The binder covered a mixed surface on cytochrome c from Sulfurovum: a largely hydrophobic helix near the amino terminus, a second helix bearing lysines and phenylalanines, and a loop rich in polar residues.

The target sequence was: MTKMTKIVLASIVGLALSTTTASADAAKGQKLYAKFFKAPCGMTGAKFAGMKKGSEWNAGSLSAELGKCKNPDMTKNKPDLLDFVKAYSKDSGKVPAC

The starting design, a 69-residue minibinder, was: SPNMDPEVRSLVMELVVAVIEKQKITSKAEAKRRLKAIVRRGAKGKLSQKTINDIDDAIDYFVNAWFDS

This is the structural model for those sequences.
Amino acid sequence: MTKMTKIVLASIVGLALSTTTASADAAKGQKLYAKFFKAPCGMTGAKFAGMKKGSEWNAGSLSAELGKCKNPDMTKNKPDLLDFVKAYSKDSGKVPAC
Amino acid sequence: SPNMDPEVRSLVMELVVAVIEKQKITSKAEAKRRLKAIVRRGAKGKLSQKTINDIDDAIDYFVNAWFDS
């Protein structure tokens, strides 16, 4: 049922990303959060990123925090989001313009 | 948010962002058209029409969210 759908979509996604190495980008991560995660998580990117110190943010802790959101679409590591939360972490001294 | 399997929803989101950025699409309508065509081509004969319609709805949702402020 959904297993075939996942296989087909994963193949299509793989083709769309083929040969291109995406660089992580904090600005891109900020946009990704604002467009797709702000509403499900119920908080601004500034508040979300400021929940942890930079050293406390990693792929695991990011996935854990995203999993608390109403729509936990966090089955994959999101490097751009990770760069965003590290750049605007509790101890970064920065607040993103949301 | 779309009412579908969370992993399927995540894959659609990834597809939307990947295609828009790789093809440098600047129009909401063009993004929807190209993404739906890509899904139909890749899914040829493998997915039910209902599943394709659900994916179309998710594409609309994520494209709208990506281009709307």

All structures and effects on binding were computed predictions, not measurements. Each round edited the baseline, the best design so far, and was judged against it.

Round 1 flagged S69Q as probably indistinguishable from the baseline in predicted binding. The binder's last residue only grazed target K35, whether serine or glutamine, so the longer polar side chain found nothing new and was not kept.

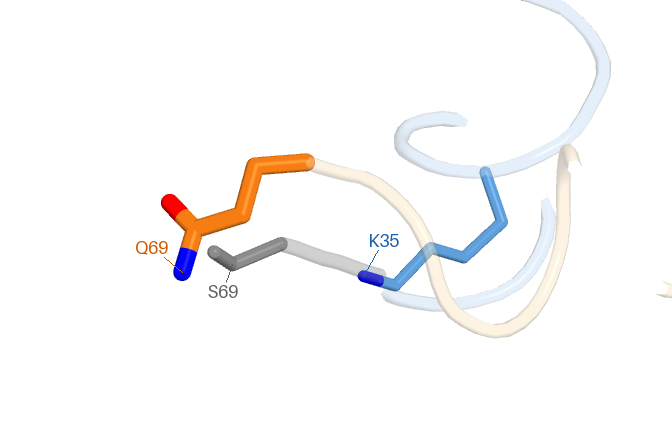
S69Q beside target K35, with the old side chain gray, the new one orange and the target's residues blue. Here and below, any dashes link polar atoms that lie close in one sampled model; the text goes by what most predictions agree on, which may be fewer bonds.

Round 2 assessed E21G, and the binder was predicted to underperform the baseline. The glutamate, in binder helix 1, had formed a salt bridge with target K28. The variant could not be placed reliably, but glycine removed the charge and may also have loosened the helix.

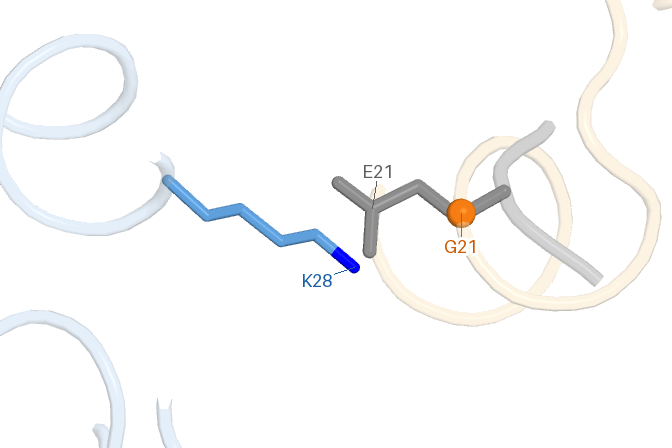
E21G with target K28.

In round 3, G42L merited a look because it hardly moved predicted binding. Glycine in binder helix 2 had skimmed target V8 and I12, whereas leucine rested against I12. That hydrophobic contact brought no evident benefit, and glycine stayed.

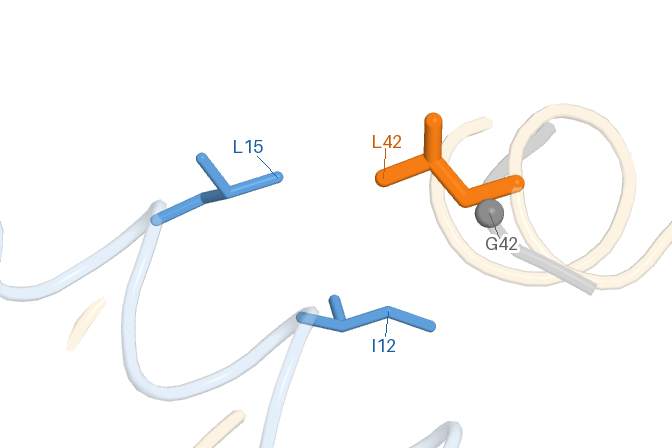
G42L with target I12 and L15.

When E7D was applied in round 4, binding was expected to strengthen. The shorter acid in helix 1 kept the salt bridge to target K6 and gave up contact with target T75. Aspartate may have paired the charges with less flexibility to lose. This design became the baseline.

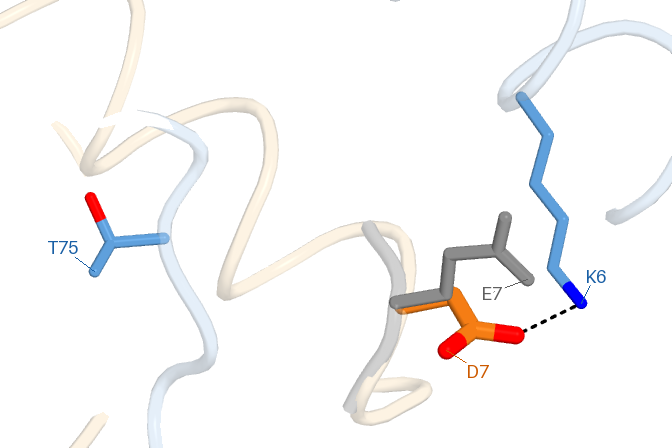
E7D with target K6 and T75.

When T51F, A65W and W66Q were introduced in round 5, predicted binding was greatly weakened. In binder helix 3, T51 had touched target T5, A65 had met target F36, and W66 had spanned target K31, L32, K35 and F36. No dependable pose emerged, and no single edit could be blamed.

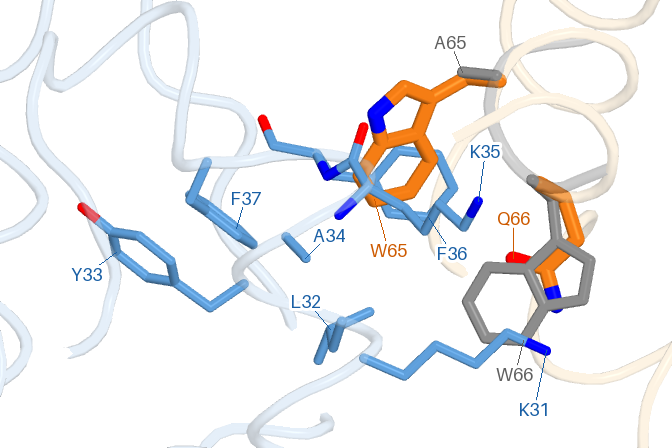
W66Q and A65W, laid onto the earlier pose, with target K31 through F37.

Round 6 flagged M13F as probably far looser than the baseline in modelled binding. The helix 1 methionine had lain among target F36, F37, D73 and T75. A rigid ring perhaps fitted these particular surroundings less well than a flexible chain, though the variant gave no trustworthy structure to check.

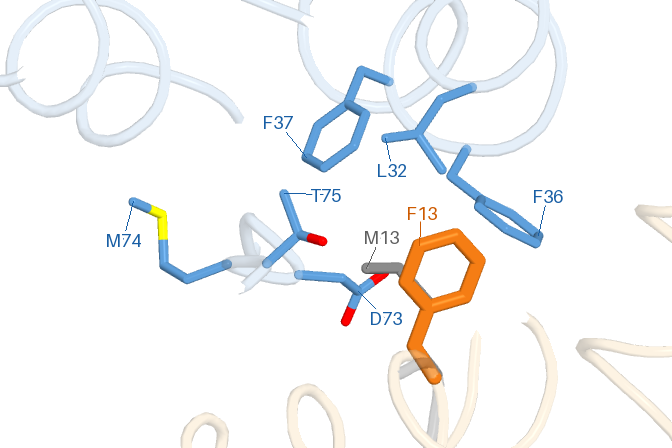
M13F, laid onto the earlier pose, with target F36, F37, D73 and T75.

Round 7 assessed E14K, L15F and A18M, all in helix 1, and the binder was predicted to fall far short of the baseline. Binder E14 had hydrogen-bonded to target T75 and the K76 backbone, L15 had met target I12 and V13, and A18 had met target L17. Charge reversal near a lysine, or added bulk, might explain why no clear binding mode remained.

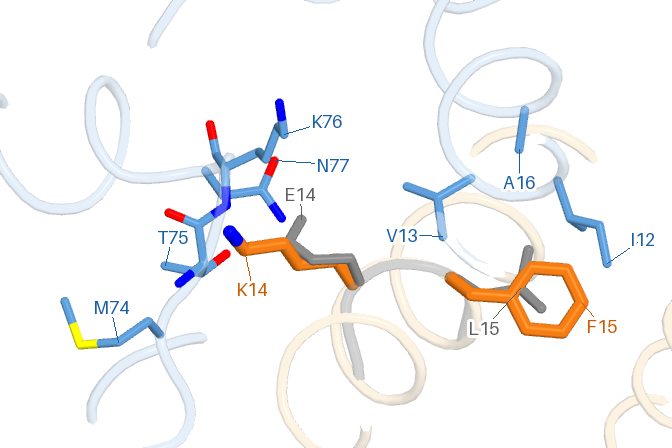
E14K and L15F, laid onto the earlier pose, with target I12, V13, T75 and K76.

In round 8, S10M was of interest because it impaired predicted binding. The helix 1 serine had hydrogen-bonded to the backbone of target M74. Methionine touched target M74, K76 and K78 but lost that bond. Elsewhere, binder D7 gained a salt bridge to target K76, while binder D68 lost its backbone hydrogen bond to target K35.

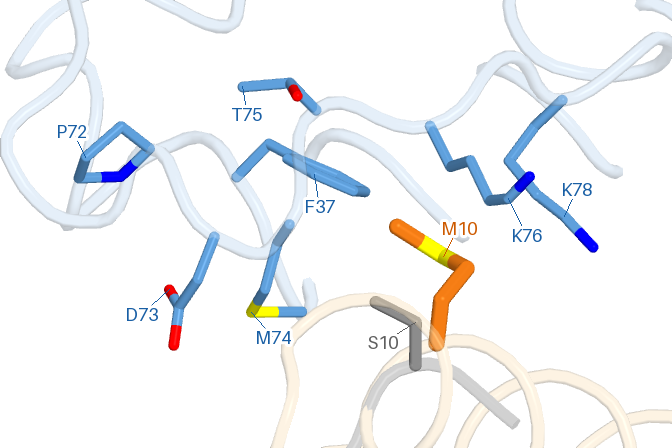
S10M with target M74, K76 and K78.

When S10I was applied in round 9, binding was expected to weaken. Isoleucine leaned on target K76 without the serine's hydrogen bond, and other losses included the salt bridge from binder R9 to target D73. Both substitutions suggested that this loop preferred a polar partner at binder position 10.

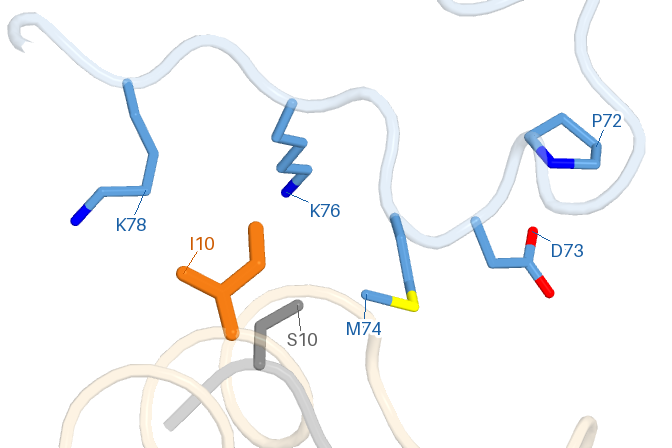
S10I with target D73, M74 and K76.

When S1K, R9D and E14V were introduced in round 10, predicted binding was sharply reduced and the pose became uncertain. Binder S1 had been peripheral, but R9 had paired with target D73, which aspartate would tend to repel. Valine also could not supply E14's side-chain hydrogen bonds. These effects were not separated.

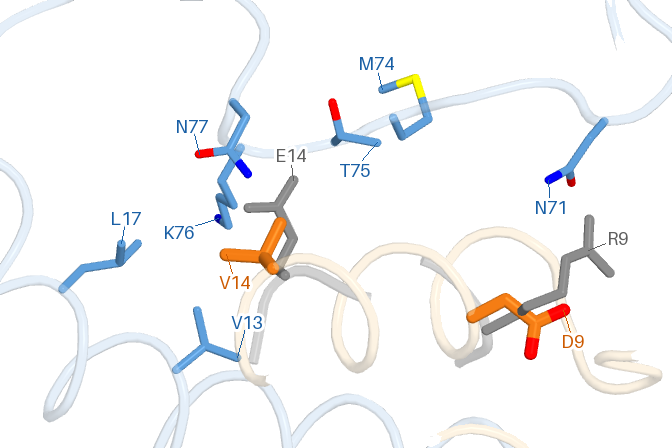
E14V and R9D with target N71, M74, T75 and K76.

Round 11 flagged A65G as probably looser than the baseline in computed binding. Alanine's methyl group had sat against target F36, which glycine scarcely reached. Binder V17 also lost F36, and W66 lost target K35, suggesting that the small side chain helped seat its neighbours.

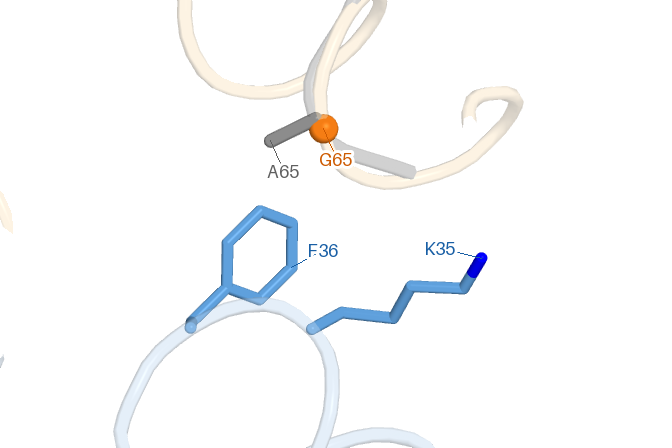
A65G with target K35 and F36.

Round 12 assessed W66I, and the binder was predicted to underperform the baseline by a wide margin. Tryptophan's broad ring had covered target K31, L32, K35 and F36. Isoleucine yielded no reliable pose, implying that hydrophobicity alone could not replace that flat surface.

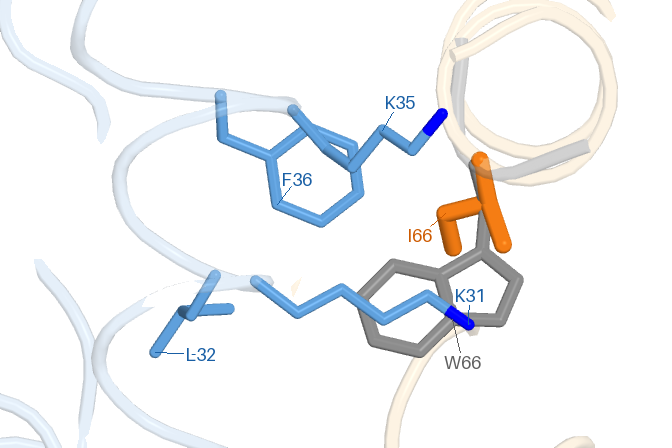
W66I, laid onto the earlier pose, with target K31, L32, K35 and F36.

In round 13, D5E deserved attention because it lowered predicted affinity. This binder loop residue still touched target T2 but lost its salt bridge to target K6. The charge was unchanged, so the extra methylene probably misplaced the carboxylate.

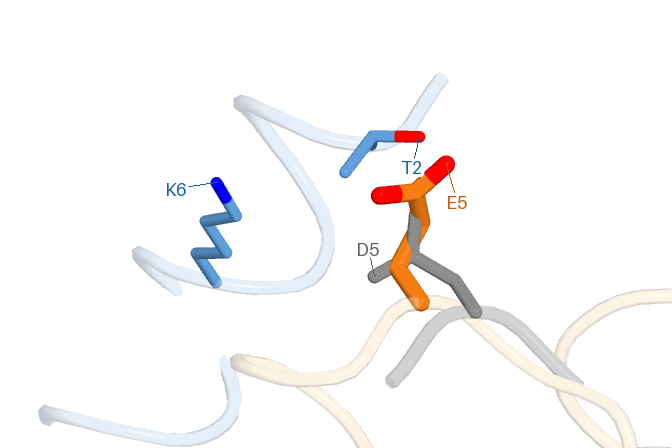
D5E with target T2 and K6.

When K22F, G42D and F62Q were applied in round 14, binding was expected to weaken greatly. Binder K22 had hydrogen-bonded to target T19, G42 had lain near target V8 and I12, and F62 had pressed against target F36 and D73. Each edit plausibly mismatched the local polarity, but the complex was too uncertain to show which mattered.

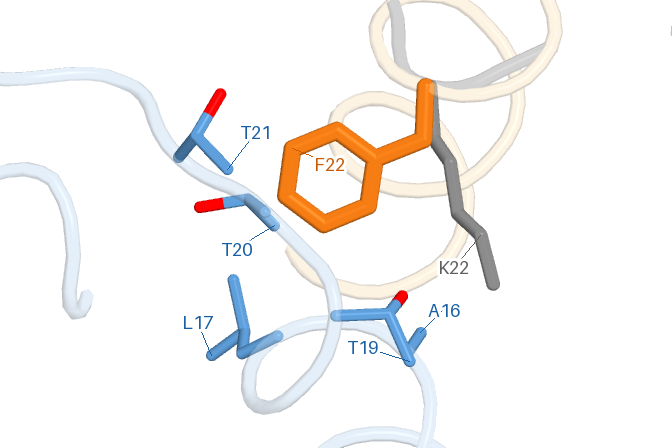
K22F, laid onto the earlier pose, with target A16, L17 and T19.

When R9W was introduced in round 15, predicted binding was greatly improved. This helix 1 position traded its salt bridge with target D73 for packing against target P72. Binder Y61 also reached P72, and E21 gained a salt bridge to target K31, although D68 lost its bond to target K35. Aromatic rings pack well on proline, which may explain the gain. The edit entered the baseline.

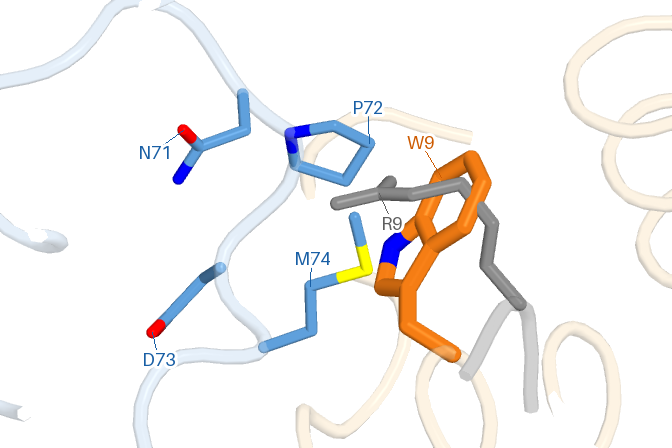
R9W with target N71, P72, D73 and M74.

Round 16 flagged L11I, I38M and F62I together as probably much looser than the baseline in predicted binding. Binder position 11 lost target A10, position 38 in helix 2 remained marginal, and position 62 kept target F36 but lost M74. Binder W9 also slipped from target P72 to M74. The two beta-branched isoleucines may have disturbed the packing, though neither was tested alone.

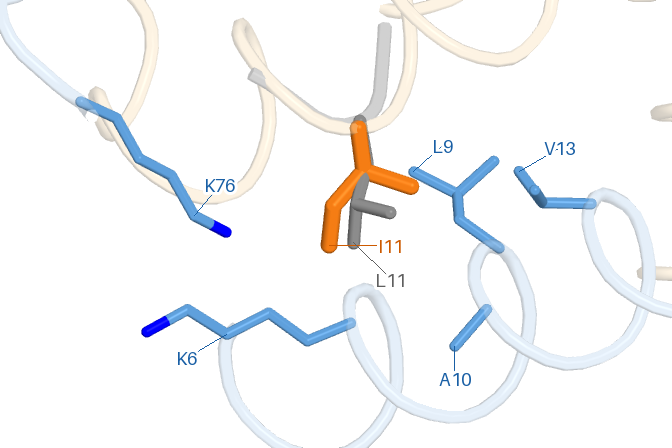
L11I with target K6, L9 and A10.

Round 17 assessed S10D, M13F and F62L, and the binder was predicted to outperform the baseline. Binder S10 had by then been hydrogen-bonded to target K78; aspartate formed a salt bridge there and a hydrogen bond to the target T75 backbone. Binder F13 added target L32, F37 and M74 to methionine's contacts with F36 and K78, while L62 retained target F36 and M74.

All three edits were carried forward. Since M13F alone had fared poorly, its fit apparently depended on context. The smaller L62 may have made room, or W9 and D10 may have repositioned the target loop.

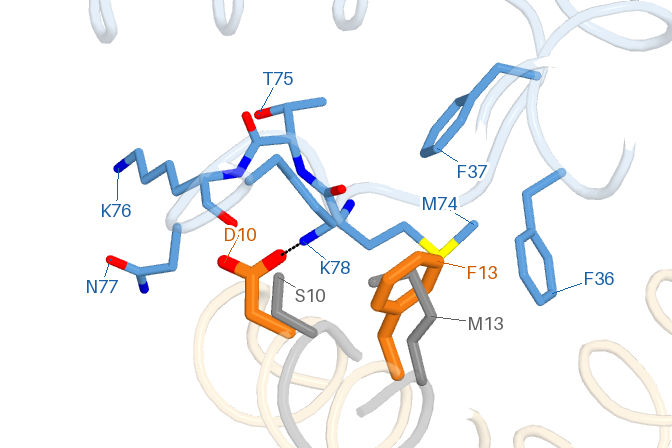
M13F and S10D with target F36, F37, M74, T75 and K78.

In round 18, F13S merited a look because it severely impaired predicted binding. Serine only brushed target F36, M74 and K78, while binder V17 lost target L32 and E21 lost its salt bridge to target K28. Removing the ring probably left a gap in the hydrophobic cluster, and phenylalanine stayed.

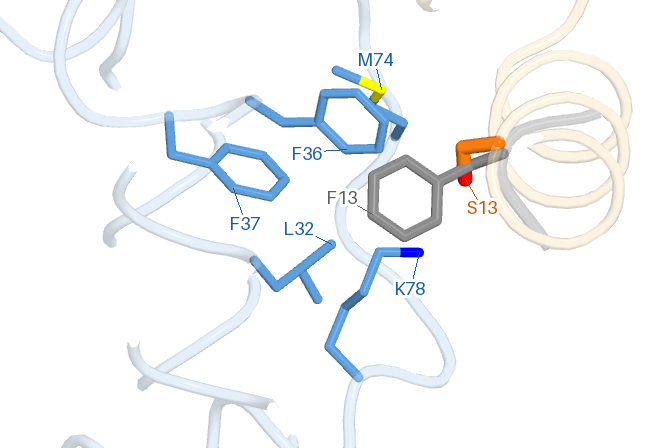
F13S with target L32, F36, F37, M74 and K78.

The best design was that of round 17, carrying E7D, R9W, S10D, M13F and F62L. It was predicted to bind far better than the start, through a confidently modelled interface.

Its sequence was: SPNMDPDVWDLVFELVVAVIEKQKITSKAEAKRRLKAIVRRGAKGKLSQKTINDIDDAIDYLVNAWFDS

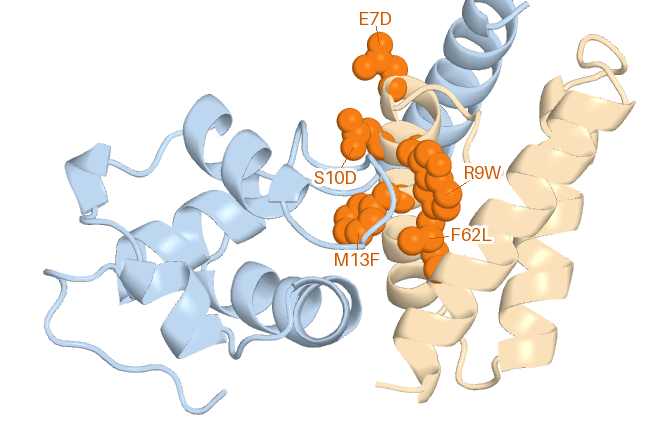
The final complex, with the target pale blue, the binder pale orange and side chains that differ from the start as orange spheres.

The predictions favored a hydrophobic cluster around target F36, built from binder F13, V17, L62, A65 and the broad ring of W66. Phenylalanine at position 13 was favored only in the design that also held W9, D10 and L62. Against the target loop, they favored tryptophan at binder position 9 and a small hydrogen-bonding residue at position 10. Short acids at binder positions 5 and 7 suited target K6, and glutamate at 21 suited target K28 and K31. Binder V8, L11, L15, A18, L47 and I55 covered the target's first helix, though none was tested alone. The predictions disfavored glycine at 21 or 65, hydrophobic replacements at 10, serine at 13, a longer acid at 5 and loss of the ring at 66.